# Shaping a nanobody against ThiS

The starting design is a 122-residue nanobody with no reliably predicted position on its target, the thiamine biosynthesis protein ThiS from Bifidobacteriaceae. All structures and binding effects here are computed, not measured.

Target sequence: MQIVVNGEIVEAQDGLTVAQLIAQRYGSDAGLGIAVAIGDDVLSRAQWESAVICDGNQIEILSAVQGG

Starting design: QVQLQESGGGSVQAGGSLTLSCAASGYNGIIILDGWFRQAPGKENEGVAAIEVRDGDTTYADSVKGRFTISRDNAKDTVYLRMNSLKPEDTAIYYCASLSLDRSTRKPGDYWGQGTQVTVSS

In silico complex, binder last:
Amino acid sequence: MQIVVNGEIVEAQDGLTVAQLIAQRYGSDAGLGIAVAIGDDVLSRAQWESAVICDGNQIEILSAVQGG
Amino acid sequence: QVQLQESGGGSVQAGGSLTLSCAASGYNGIIILDGWFRQAPGKENEGVAAIEVRDGDTTYADSVKGRFTISRDNAKDTVYLRMNSLKPEDTAIYYCASLSLDRSTRKPGDYWGQGTQVTVSS
Repeated sequence: MQIVVNGEIVEAQDGLTVAQLIAQRYGSDAGLGIAVAIGDDVLSRAQWESAVICDGNQIEILSAVQGG
Repeated sequence: QVQLQESGGGSVQAGGSLTLSCAASGYNGIIILDGWFRQAPGKENEGVAAIEVRDGDTTYADSVKGRFTISRDNAKDTVYLRMNSLKPEDTAIYYCASLSLDRSTRKPGDYWGQGTQVTVSS
């Protein structure tokens, strides 16, 4: 499926969850300082494991883990 | 232009308390997450605490759980870190950070303060 992540078109496997997307980009122990929104809906950290990404979703990943 | 201003740092003896503040100004967007990060000499930047602005959910590093409390005053766009039972290991420069989406462009942004020194002596 095709999704938009931070303004870029990305090919993703069907059934990908938000938790899996975050693990792919930041590692499975990415903890504090990451937030996710799909469209105008901000997802809480507790929702990441159950939130399945759909074709055409616009996903914003916000990260403060970059130290400079 | 977004500006974050930390305050409240200083020197304290082990077992003492400090409260850090971070006032945000100049943003035009939706603030998603505020957090505190720290960097000790010779170590990597590490997350300390974070608060989700919409629902108030908090997350803490294991090393500070039970001693530190993050809170936010949404009316003032100010985030606080109450630090109790301070240890010499807590000595670091503490940075606040804000994750937001620009209202008009929807582009994500991370904004950082200049840092405030916290020194804990034994």

Numbering runs sequentially along each chain, not by an antibody scheme. Each round edits the binder and is compared with the parent sequence, the best design so far.

## The three CDR loops

Q: Round 1 changes D to Y at position 55 in CDR2, where the original contacts are uncertain. Would this variant bind better or worse?

A: Neither; predicted binding is about the same. The binder remains unsettled, and the edit is dropped.

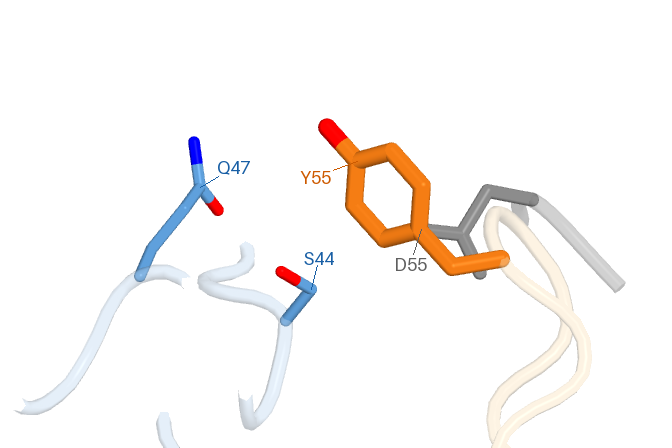
D to Y at position 55 with target S44 and Q47, showing the old side chain in gray, the new in orange and target residues in blue. These views use one predicted model apiece and draw its polar contacts as dashes; the text goes by what most predictions agree on, which may be fewer bonds.

Q: Round 2 changes L to Y at position 99 and R to K at position 106, both in CDR3. Does this weaken or strengthen association?

A: It weakens the predicted association and is discarded. No dependable contacts explain why.

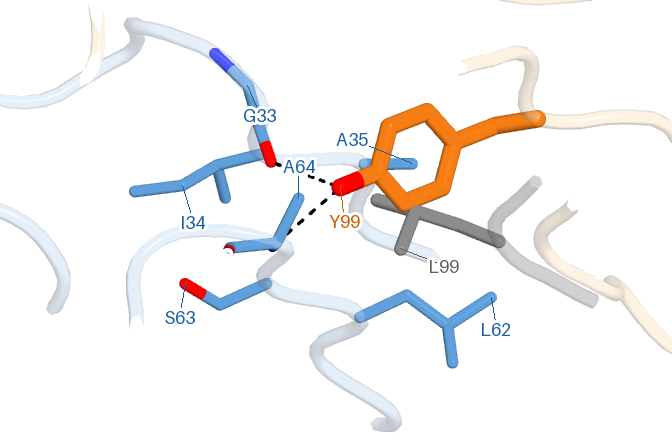
L to Y at position 99, with target G33 to A35 and L62 to A64.

Q: For round 3, imagine L to K at position 33 in CDR1 and D to G at position 110 in CDR3. How would affinity compare?

A: Predicted affinity is lower, so neither edit stays. Both make the binder more positive, but its placement is too uncertain to blame charge.

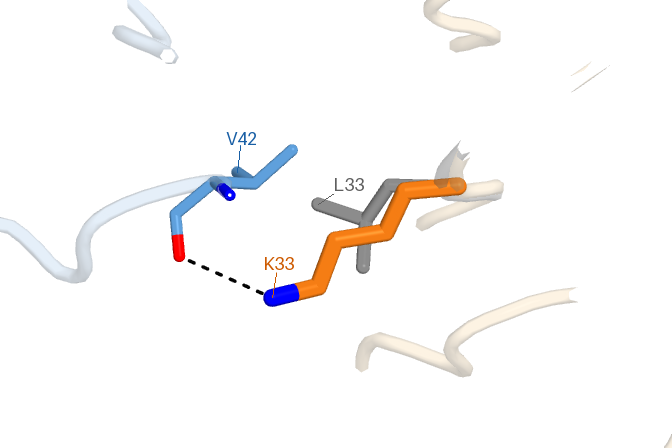
L to K at position 33 with target V42, the old binder overlaid on the new pose.

Q: Round 4 changes L to P at position 101 in CDR3. Does it improve or worsen binding?

A: It worsens modelled binding, and leucine stays. Proline may restrict the loop unfavorably, though no reliable complex supports this.

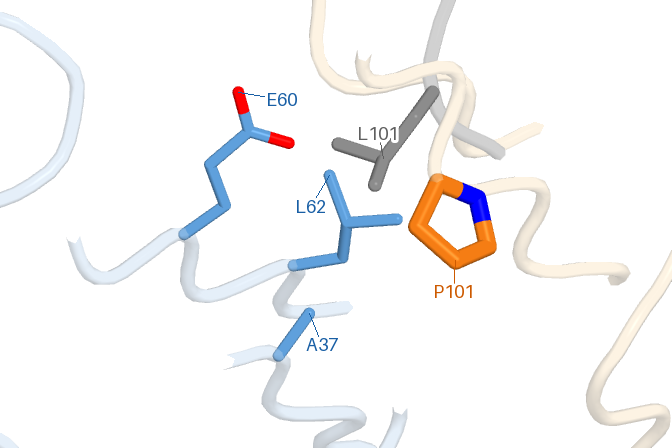
L to P at position 101, with target A37, E60 and L62.

Q: In round 5, is binding gained or reduced with E to R at position 52 in CDR2 and L to M at position 99?

A: Reduced, in the prediction, and both are dropped. The binder is still unplaced, and the charge reversal cannot be separated from the hydrophobic swap.

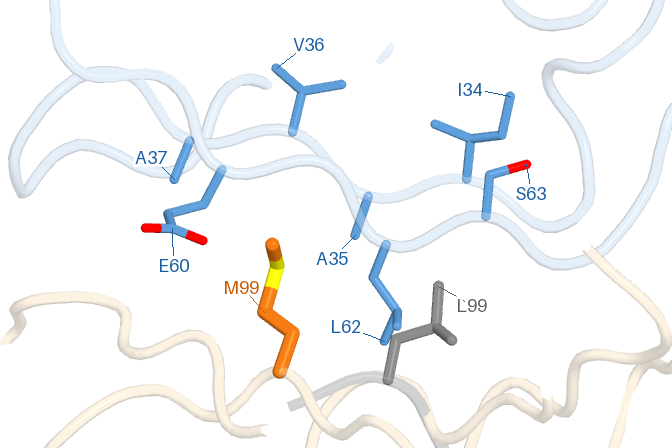
L to M at position 99, with target I34 to A37, E60, L62 and S63.

Q: Round 6 changes I to F at position 32 in CDR1 and L to K at position 101. Would binding be better or worse?

A: About the same, as computed. Adding a ring and a charge leaves the docking unresolved, and the parent sequence stands.

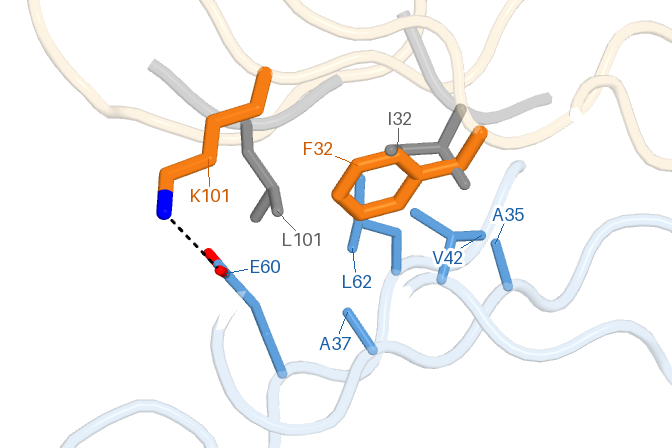
I to F at position 32 and L to K at position 101, with target A35, A37, V42, E60 and L62.

Q: Round 7 changes E to N at position 52 and T to Y at position 59, both in CDR2. Does association weaken or strengthen?

A: It is predicted to weaken, with no trustworthy contacts to show why. Neither edit is kept.

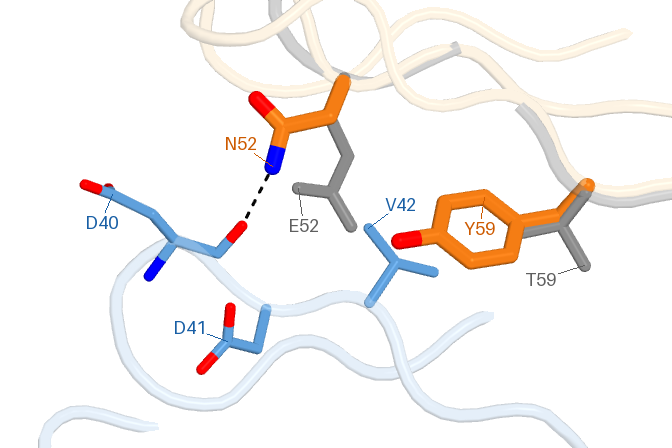
The edits at positions 52 and 59 with target D40 to V42, the old binder overlaid on the new pose.

## CDR1 and the far end of CDR3

Q: For round 8, imagine L to W at position 33 and G to W at position 109 in CDR3. How would affinity compare?

A: Expected affinity is lower, and the pair is dropped. The tryptophans may be too bulky, but the geometry remains uncertain.

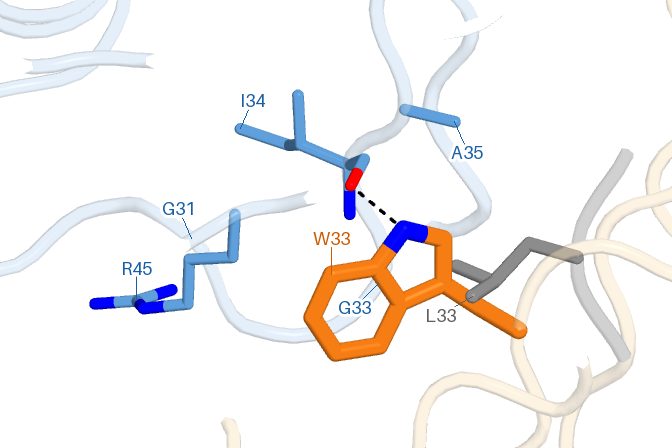
L to W at position 33, with target G31, G33 to A35 and R45.

Q: Round 9 changes P to G at position 108, a CDR3 residue without established contacts. Does binding improve or worsen?

A: Predicted binding improves, and G108 enters the parent sequence. The binder now adopts a defined position, with a backbone hydrogen bond from G108 to target E60. Glycine is flexible and has the amide hydrogen that proline lacks, which probably helps the loop meet this target strand.

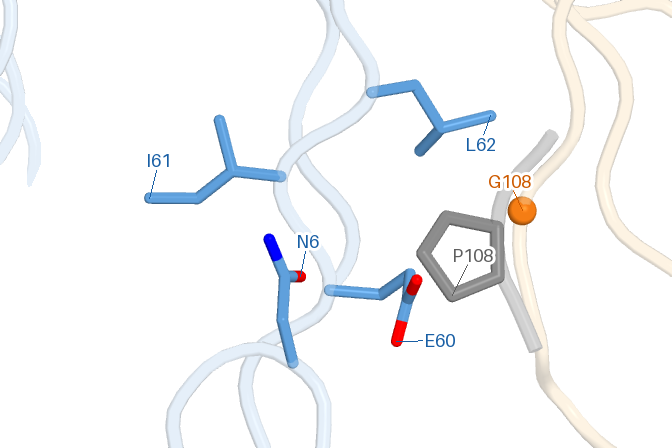
P to G at position 108, with target N6 and E60 to L62.

Q: Round 10 changes I to W at position 32 and D to V at position 110. I32 rests against target A35, V42 and L62, and D110 against target A64. Is binding gained or reduced?

A: Neither, by prediction, so the parent sequence stands. W32 additionally reaches target V36, A37 and E60, V110 still meets A64, and binder L33 gains target G33. However, binder L99 leaves target S63 and A64, and the G108 hydrogen bond disappears. These gains and losses plausibly cancel.

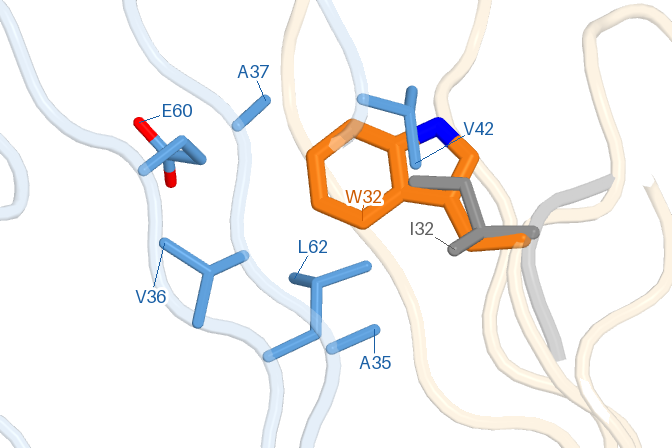
I to W at position 32, with target A35 to A37, V42, E60 and L62.

Q: Round 11 changes I to V at position 32 and G to S at position 109. I32 covers target A35, V42 and L62, while G109 grazes L62. Would binding be better or worse?

A: Better, as modelled, and both edits carry forward. V32 retains only target V42, and S109 still just brushes L62. The contacts do not explain the gain, and neither edit can be credited alone.

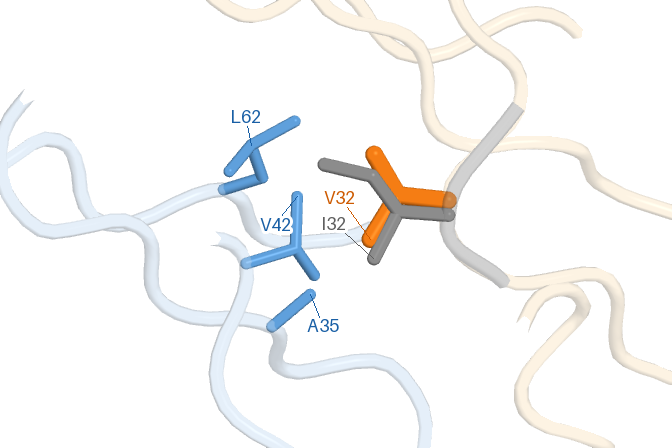
I to V at position 32, with target A35, V42 and L62.

## CDR3 and the target's C-terminal stretch

Q: Round 12 changes L to G at position 99 and D to R at position 110. L99 lies against target I34, L62, S63 and A64; D110 touches A64 and hydrogen-bonds to the target's V65 backbone. Does association weaken or strengthen?

A: Predicted association weakens greatly, and both edits are dropped. G99 hardly reaches target L62, and binder L101 loses L62. R110 keeps target A64 and hydrogen-bonds to Q66 and the S63 backbone instead of V65. The new polar contacts apparently cannot replace the lost hydrophobic packing.

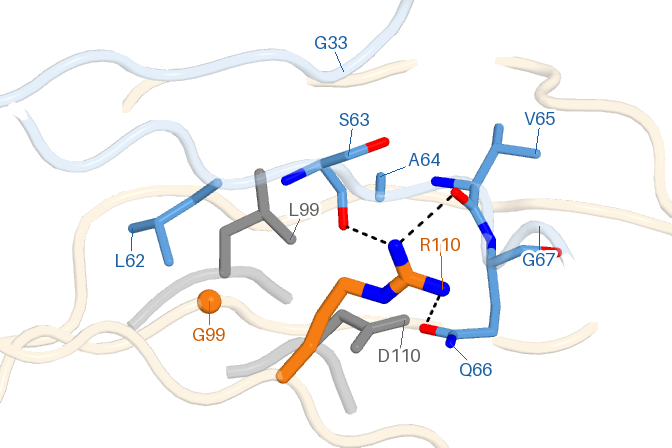
L to G at position 99 and D to R at position 110, with target G33 and L62 to G67.

Q: For round 13, start from those same parent contacts and imagine L to V at position 99 with D to M at position 110. How would affinity compare?

A: Computed affinity is far lower, so the parent sequence stays. The variant no longer docks reliably. Valine is shorter than leucine, and methionine lacks aspartate's hydrogen-bonding oxygens; either could contribute.

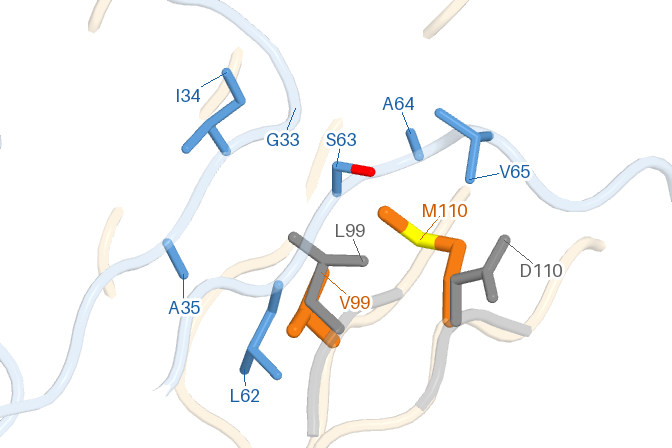
L to V at position 99 and D to M at position 110, with target G33 to A35 and L62 to V65.

## CDR2 and the region around target S44

Q: Round 14 changes D to Y at position 55 and S to I at position 100 in CDR3. D55 only skims target S44, as S100 does target L62. Does binding improve or worsen?

A: Modelled binding improves, and both edits are kept. Y55 lies against target L43 and S44 and hydrogen-bonds to the V42 backbone, while I100 remains marginal. Binder E52 and D57 gain hydrogen bonds to target S44, and binder R54 gains a salt bridge to target D41.

The contacts suggest that tyrosine helps seat CDR2, though I100 may contribute indirectly. Y55 alone is neutral in round 1, so any benefit may require an already positioned binder.

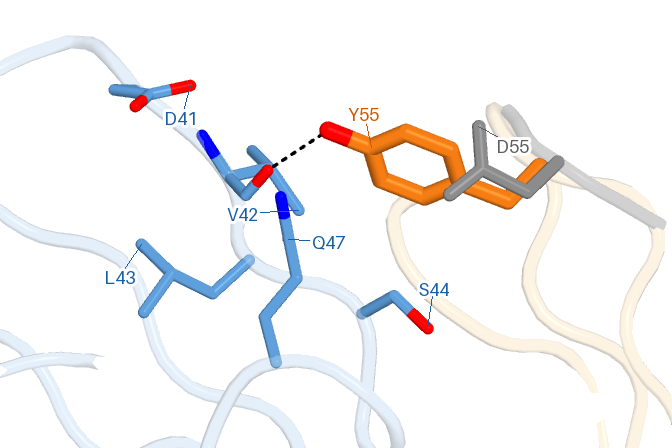
D to Y at position 55, with target D41 to S44 and Q47.

Q: Round 15 changes R to L at position 54 and S to A at position 109. R54 forms the salt bridge with target D41, and S109 brushes target L62. Is binding gained or reduced?

A: Neither; predicted binding is roughly unchanged, and the edits are dropped. L54 only grazes target V42, and A109 grazes L62. The lost salt bridge seems dispensable, perhaps because water competes for those charges.

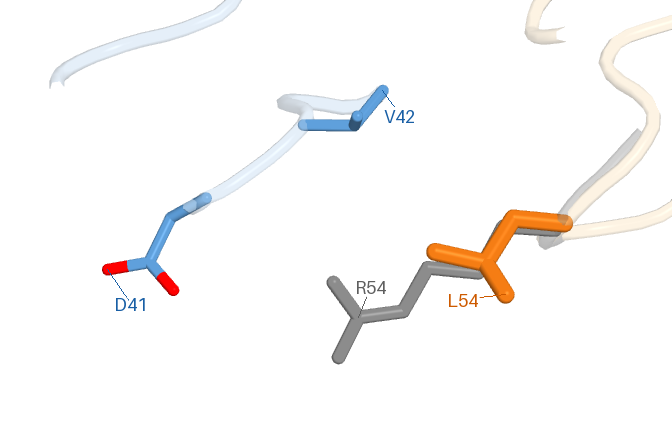
R to L at position 54, with target D41 and V42.

Q: Round 16 changes I to P at position 31 in CDR1 and D to Y at position 57. I31 has no lasting target contact, while D57 hydrogen-bonds to target S44. Would binding be better or worse?

A: Better, by prediction, and both join the parent sequence. Y57 trades that hydrogen bond for packing against the target's helical R45 and A46. Binder L33 gains target G33 and I34, while binder R54 loses its salt bridge. The broad ring may suit the helix surface, but P31, though still off the target, could also help by shaping CDR1.

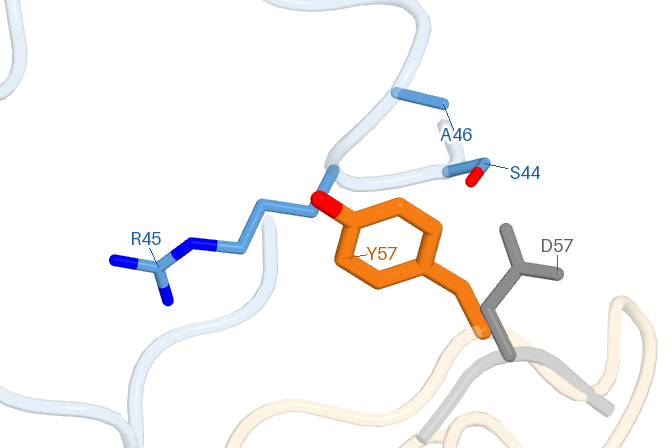
D to Y at position 57, with target S44, R45 and A46.

## The patch from target L32 to A35

Q: Round 17 changes L to V at position 33, where leucine spans target G33, I34 and A35. Does association weaken or strengthen?

A: It weakens in the prediction, and leucine stays. V33 holds only target A35, although binder L99 picks up target G33. Valine is probably too short to cover this patch.

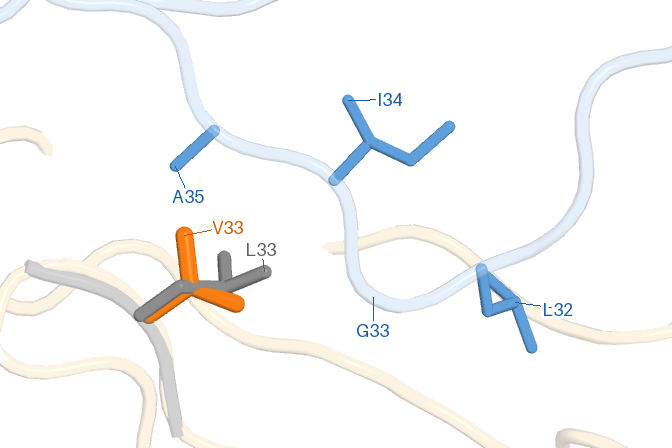
L to V at position 33, with target L32 to A35.

Q: For round 18, imagine N to T at position 28 in CDR1 and T to V at position 59. N28 makes no consistent target contact, and T59 leans on target L32. How would affinity compare?

A: Predicted affinity is comparable, and the parent sequence stands. T28 remains uninvolved, and V59 keeps target L32. Valine resembles threonine in shape, suggesting that the hydroxyl matters little here.

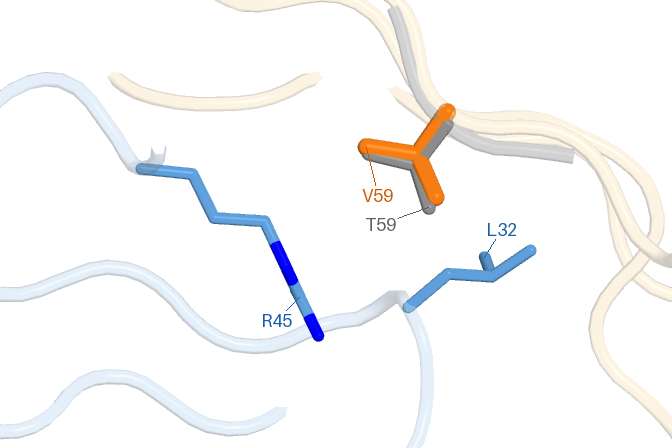
T to V at position 59, with target L32 and R45.

## The whole interface

The best design comes from round 16 and carries P31, V32, Y55, Y57, I100, G108 and S109. It has a confidently modelled interface and is predicted to bind far better than the start.

Final design: QVQLQESGGGSVQAGGSLTLSCAASGYNGIPVLDGWFRQAPGKENEGVAAIEVRYGYTTYADSVKGRFTISRDNAKDTVYLRMNSLKPEDTAIYYCASLILDRSTRKGSDYWGQGTQVTVSS

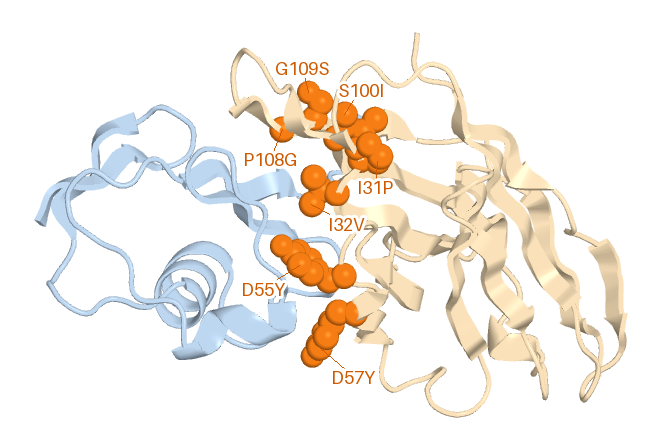
The final complex, with the target pale blue, the binder pale orange and side chains that differ from the start as orange spheres.

Along target E60 to V65, the predictions favor hydrophobic packing beside hydrogen bonds. Binder L99 and L101 cover target L62, flexible G108 bonds to target E60, and D110 bonds to the target's V65 backbone. Binder R106 adds a salt bridge to target D40, and framework F37 and W112 meet target A64.

In CDR1, they favor leucine's reach at position 33, while a small hydrophobic residue suffices at 32. In CDR2, they favor designs with tyrosines at 55 and 57 along target V42 to A46, and a hydrogen-bonding glutamate at 52 facing target S44. Binder positions 54 and 59 appear more tolerant.

The predictions argue against proline at 101 or 108 and against shortening L33. Every variant replacing binder L99 or E52 also fares worse, though always alongside another edit, so keeping both is the cautious choice.